Editing a minibinder against a nuclear transport factor 2 family protein

The target is a nuclear transport factor 2 family protein from Nocardiaceae.

Target sequence: MIGGDDWSEVQHLQAQFGRALDTGDFEALREIFTADVEYTSGGSTKSGIDALVASFIGRASAPRTTRHLPGPPVVVAHTGDAIDTVLTCVAWAAHSEPVAQAAEVYMVADFHDTYRRTPEGWRISARRIVPVLRNAALAPRPVGAPT

Starting binder: MPVISWKEMYKVFMSNFAESIPDELIVAKENGELEKEWEEYIKEQRPIRLKAYIEALKKNGFIIK

Folding the sequences together gives this model.
């Protein structure tokens, strides 16, 4: 069982992640993840925060509206300086500007996360995303892709 | 000022590009079909997408070295 302050910080980081993606504020990810983060999704791993930010920039083709709704994490292991969790995140999307008339669930995925304690607080140092439900028609469109 | 090497940038680009290939082309290629259509899709789309990606990174303050 992790302490209540650590629990609150972990939950806040997850909320901040959802906000960063939903507002397109990808620089905010530098306050959420460690500089050396290992981020695995879709069979590929981005190593380091600059590669992660560059990846999200390349997938941010408009128009698209999302809301990422992370569930509470389940702590599966912890030490004084590391926390391992699993949570389920539900992402709603539409390829239109807000207010989107017909938004649907784009993805339900399990996030397998490791947090590290840093001088600035907890940060996510590893994430492995395991999709459970996915609607490919609502996936992010890469920049330069046909509309 | 975020900095990314050309090699790292291209690796991220190719990962994003691979994720965007239409499912029907992926399945056909895995079955040994539509090899010509696959090659033509890649040949046509890669340079267009790469240019757009480089422009997006620069617009967001990245330096590519």

All structures and binding effects here are computed estimates that experiments would have to confirm.

Q: Is the effect of Y53F on predicted affinity positive, negative, or null?

A: Positive, so this variant becomes the running best. Tyr53, in the binder's second helix, hydrogen-bonds to the backbone of target Ala54 and touches Ala54, Gly58 and Val143. Phe53 keeps only the packing against Ala54 and Gly58, suggesting that the ring matters more than the hydroxyl.

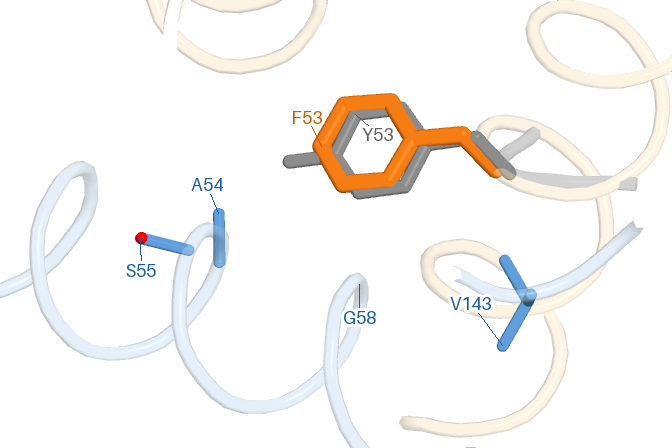
Y53F beside target Ala54, Gly58 and Val143, with the old side chain gray, the new one orange and the target blue. Each close-up shows one of several predicted models, with close polar atoms joined by dashes; the description keeps to bonds found in a majority of the models.

Q: Do L57Y and F62I leave the target bound more firmly than the running best does?

A: No, far less firmly in the prediction, and both are dropped. Binder Leu57 and the loop residue Phe62 share a hydrophobic patch around target Ala54 and Ile57. The variant finds no reliable pose, perhaps because neither replacement fits that surface.

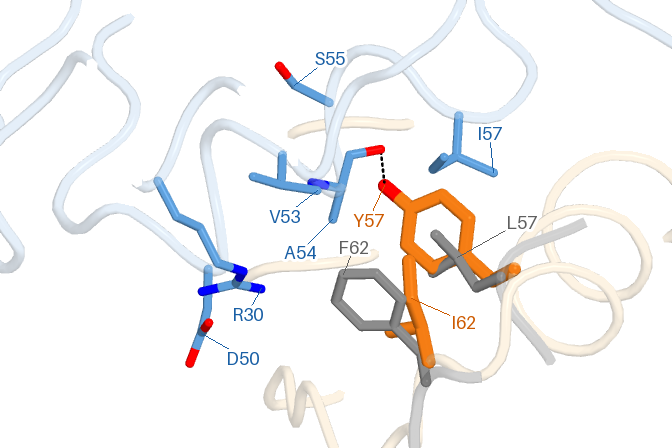
L57Y and F62I near target Val53, Ala54 and Ile57.

Q: What's the binding verdict on N16P with F53M?

A: Unfavorable: much weaker predicted binding, so neither stays. Binder Asn16 hydrogen-bonds to target Ser55, whereas Pro16 makes no lasting contact and may distort the first helix. Met53 keeps target Gly58 but loses Ala54. Either edit could be responsible.

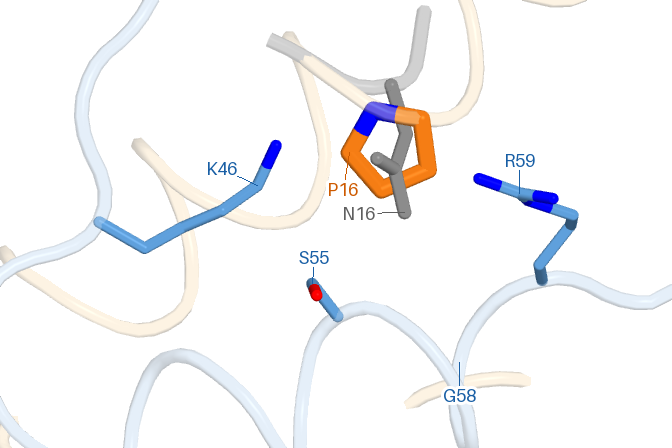
N16P near target Lys46, Ser55 and Arg59.

Q: Do E8L and N16D affect how the binder binds the target?

A: They seem to: predicted binding improves, and both join the running best. In the binder's first helix, Leu8 reaches target Ala51, where Glu8 had no stable contact. Asp16 keeps a hydrogen bond to target Ser55 and adds a salt bridge to Lys46. Both changes plausibly help.

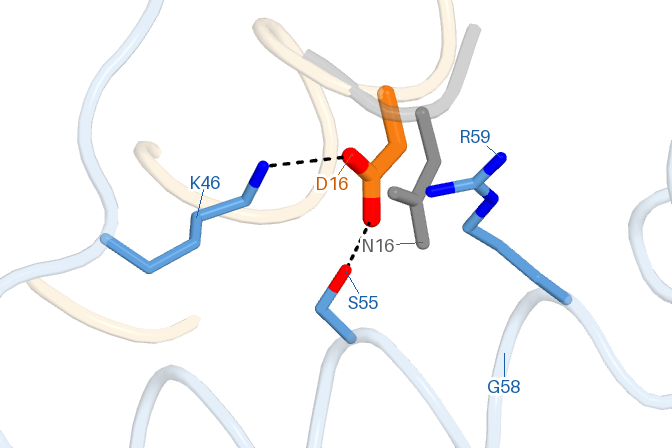
N16D near target Lys46, Ser55 and Arg59.

Q: How would you characterize the binding outcome of D23N, A56M and L57E?

A: Severely impaired in the model, and all are discarded. Binder position 23 still has no settled contact, and Met56 touches target Val143 as alanine did. Glu57 gains a hydrogen bond to the backbone of target Gly58, but puts charge against the nonpolar Ala54 and Ile57, a possible cost.

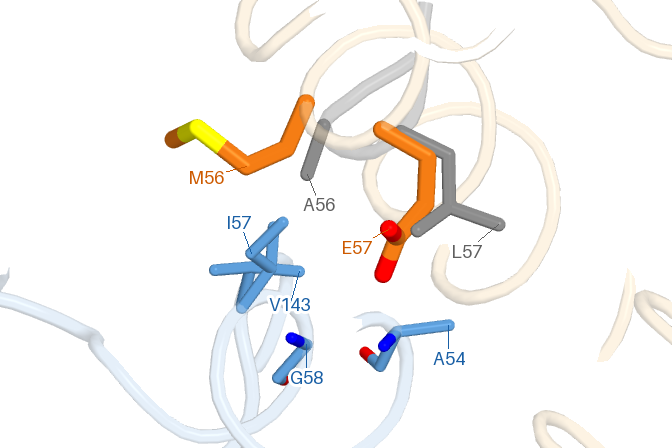
A56M and L57E near target Ala54, Ile57, Gly58 and Val143.

Q: What's the verdict on W38F with F62W?

A: Favorable: computed binding improves, and both carry forward. Binder Trp62 retains phenylalanine's packing on target Val53, Ala54 and Ile57, reaches Asp50, and hydrogen-bonds to Glu27, presumably through its indole NH. Neither residue at binder position 38 holds a target contact, so Trp62 is the likelier contributor.

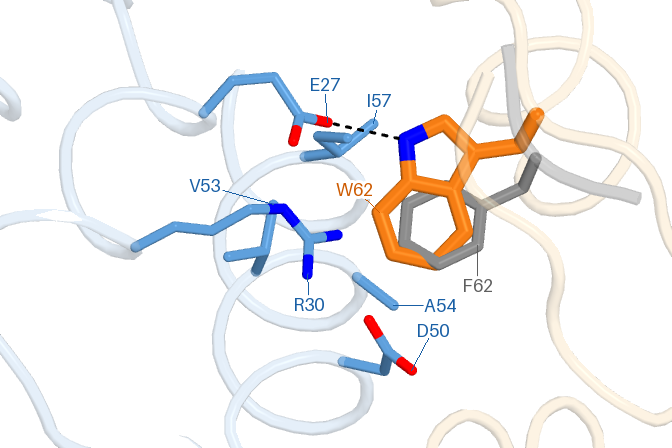
F62W near target Glu27, Asp50, Val53, Ala54 and Ile57.

Q: Is the effect of L57N and W62L on predicted affinity positive, negative, or null?

A: Strongly negative, so the running best stands. Binder Leu62 only grazes target Ala54, giving up tryptophan's broad packing and its bond to Glu27. Asn57 hydrogen-bonds to the target's Ala54 backbone, but a polar amide probably suits this patch poorly.

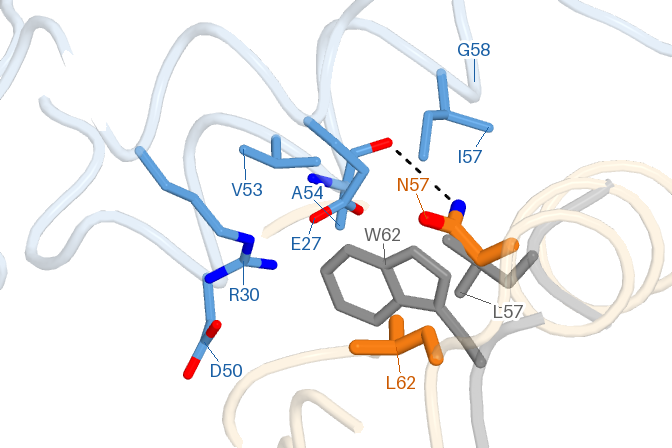
L57N and W62L near target Glu27, Val53, Ala54 and Ile57.

Q: Does E19A leave the target bound more firmly than the running best does?

A: No, about as firmly by prediction, and Glu19 stays. Alanine removes this first-helix residue's hydrogen bond to target Ser44, so that bond appears dispensable.

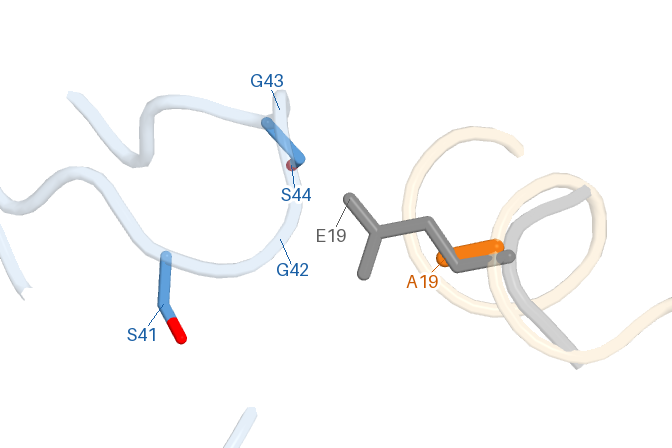
E19A near target Gly42 and Ser44.

Q: What's the binding verdict on K58R?

A: Indifferent: no real change is predicted, and Lys58 stays. Neither side chain at this second-helix position engages the target consistently, and both carry the same charge.

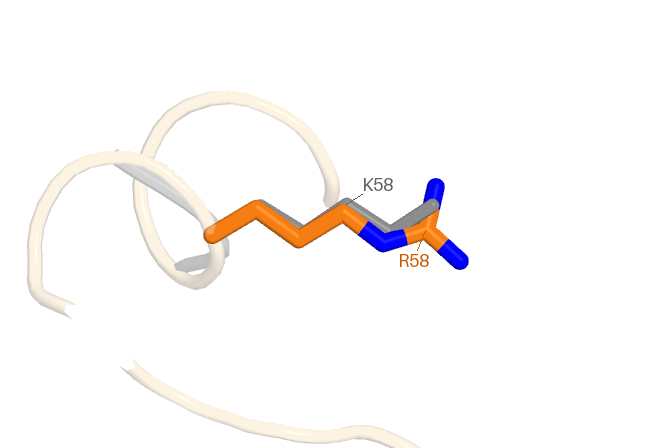
K58R, with no target residue close enough to be drawn.

Q: Do E19Y and L57V affect how the binder binds the target?

A: They seem to: modeled binding weakens, and neither is kept. Binder Tyr19 trades the bond to target Ser44 for contact with Gly42. The shorter Val57 loses target Ala54 and scarcely reaches Ile57. Since E19A gives up the same bond at little cost, valine is the stronger suspect.

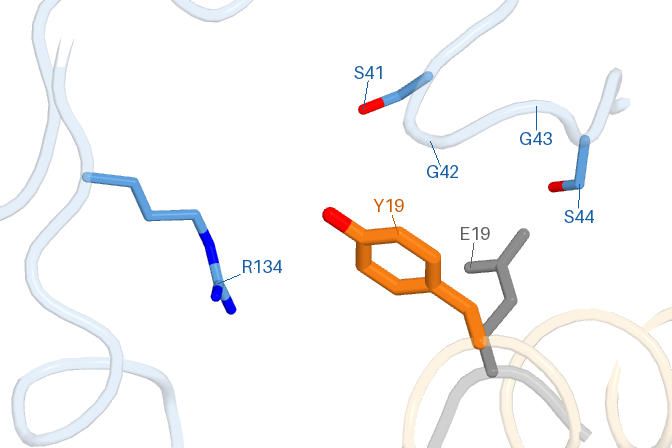
E19Y near target Gly42, Ser44 and Arg134.

Q: How would you characterize the binding outcome of F53V?

A: Impaired in the prediction, so Phe53 remains. Valine keeps target Gly58 but loses Ala54, and binder Arg49 slips off target Gly144 and Ala145. New contacts elsewhere do not compensate. This lone edit suggests that the small target residues here are better covered by a broad ring.

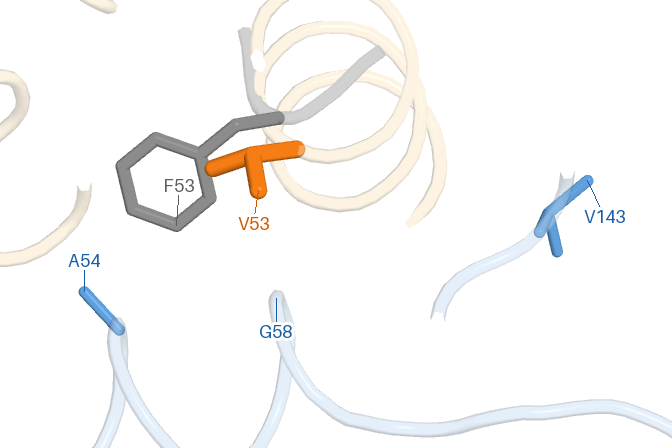
F53V near target Ala54, Gly58 and Val143.

Q: What's the verdict on I4F with D16V?

A: Unfavorable, with weaker predicted binding, so both are dropped. Phe4, in the binder's short strand, covers target Asp50, Ala51 and Ala54, more than isoleucine did. Val16, however, forfeits the Lys46 salt bridge and Ser55 hydrogen bond. That loss may dominate, even though binder Glu19 now pairs with target Lys46 and Arg59.

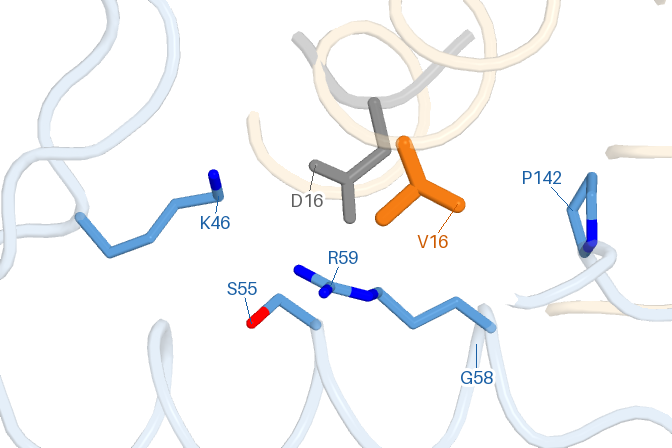
D16V near target Lys46, Ser55 and Arg59.

Q: Is the effect of V12A, L57Q and N60L on predicted affinity positive, negative, or null?

A: Sharply negative, and none is adopted. Binder Val12 rests on target Ala51, Ala54 and Ser55, while Leu57 and Asn60 meet target Ile57. Shrinking one hydrophobic contact and making another polar may undermine both helices' grip, but the variant's pose is too uncertain to assign blame.

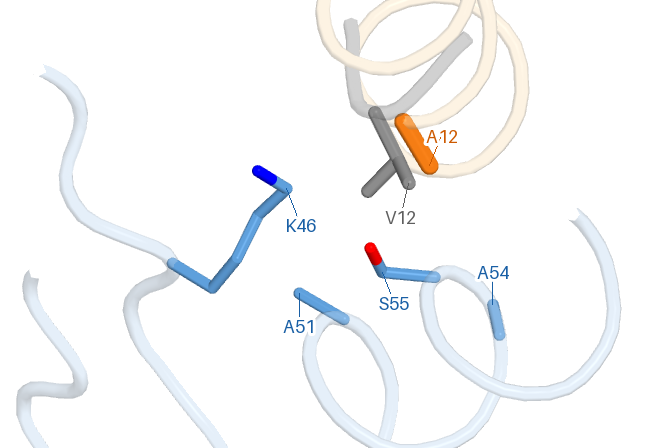
V12A near target Ala51, Ala54 and Ser55, with the variant superimposed on the earlier design's pose.

Q: Does Q45E leave the target bound more firmly than the running best does?

A: No, roughly as firmly in the model, and Gln45 stays. Glutamate loosens this second-helix residue's contact with target Pro146, which apparently contributes little.

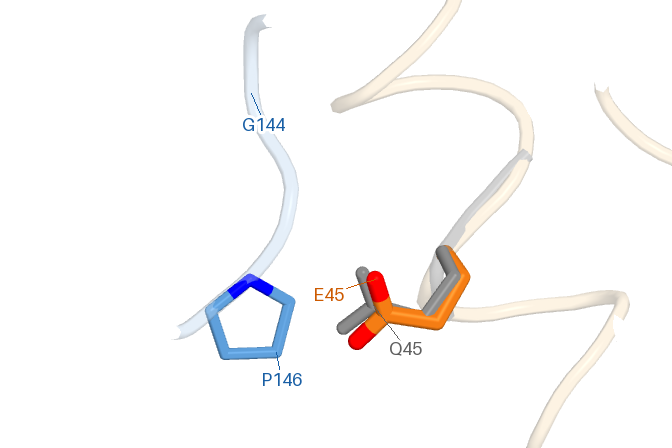
Q45E near target Gly144 and Pro146.

Q: What's the binding verdict on V3I, L8Y and Q45N?

A: Unfavorable: far weaker predicted binding, so all are set aside. Binder Ile3 brushes target Asp50 as valine did, and Asn45 loosens contact with Pro146. Tyr8 packs against target Ala51 and hydrogen-bonds to the Ser47 backbone, but binder Val12 loses target Ala54 and binder Ser15 loses Ser44. The bulky tyrosine may displace the first helix.

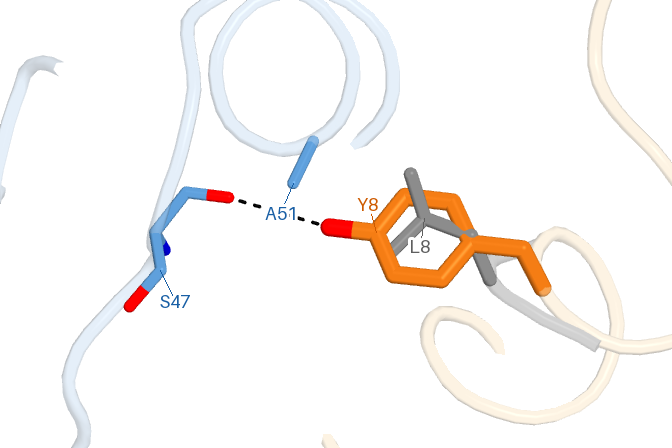
L8Y near target Ser47 and Ala51.

Q: Do M1G, K7E and P22R affect how the binder binds the target?

A: They seem to: predicted binding improves, and all three join the running best. Binder positions 1 and 7 have no persistent target contact before or after, and Arg22 only skims target Gly42. These contacts do not explain the gain. Removing a proline may settle the first helix, where Leu8, Val12 and Asp16 pick up contacts with target Ala51, Lys46 and Arg59, respectively.

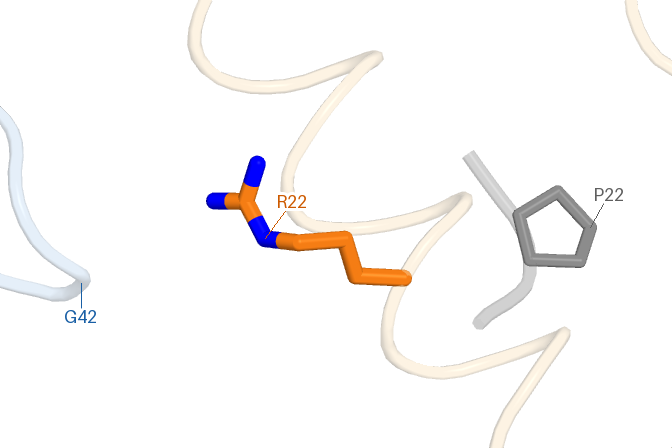
P22R near target Gly42.

That last variant is the overall best, predicted to bind far better than the start. It carries M1G, K7E, E8L, N16D, P22R, W38F, Y53F and F62W.

Final binder: GPVISWELMYKVFMSDFAESIRDELIVAKENGELEKEFEEYIKEQRPIRLKAFIEALKKNGWIIK

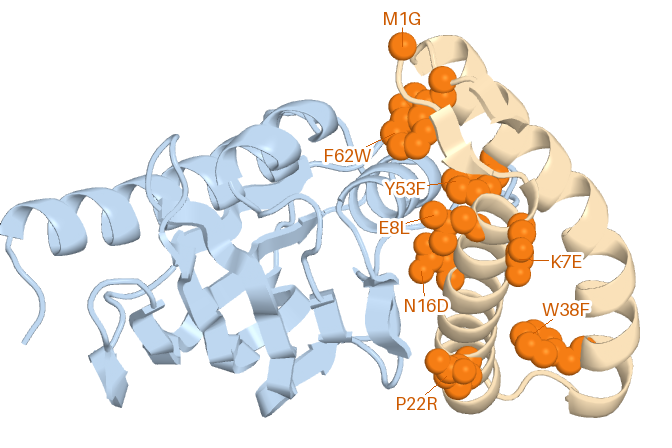
The final complex, with the target pale blue, the binder pale orange and side chains that differ from the start as orange spheres.

For this target, the predictions favor hydrophobic cover over the helix bearing Ala54, Ile57 and Gly58. The binder supplies a phenyl ring at position 53, leucine at 57, and at 62 a tryptophan that also hydrogen-bonds to target Glu27. Along the binder's first helix, they favor aliphatic side chains at 8 and 12 against target Ala51, and aspartate at 16 to engage target Lys46 and Ser55. In the final model, binder Glu19 and Asp23 also pair with target Arg134, while Arg49, Ala52 and Ala56 line the target loop from Pro142 to Ala145.

The predictions disfavor losing the rings at binder positions 53 and 62, placing proline or valine at 16, and replacing Leu57 with anything polar, shorter or bulkier, though most of this evidence comes from combined edits. An added hydrogen bond does not guarantee better predicted binding, and the single edits at 19, 45 and 58 make little difference.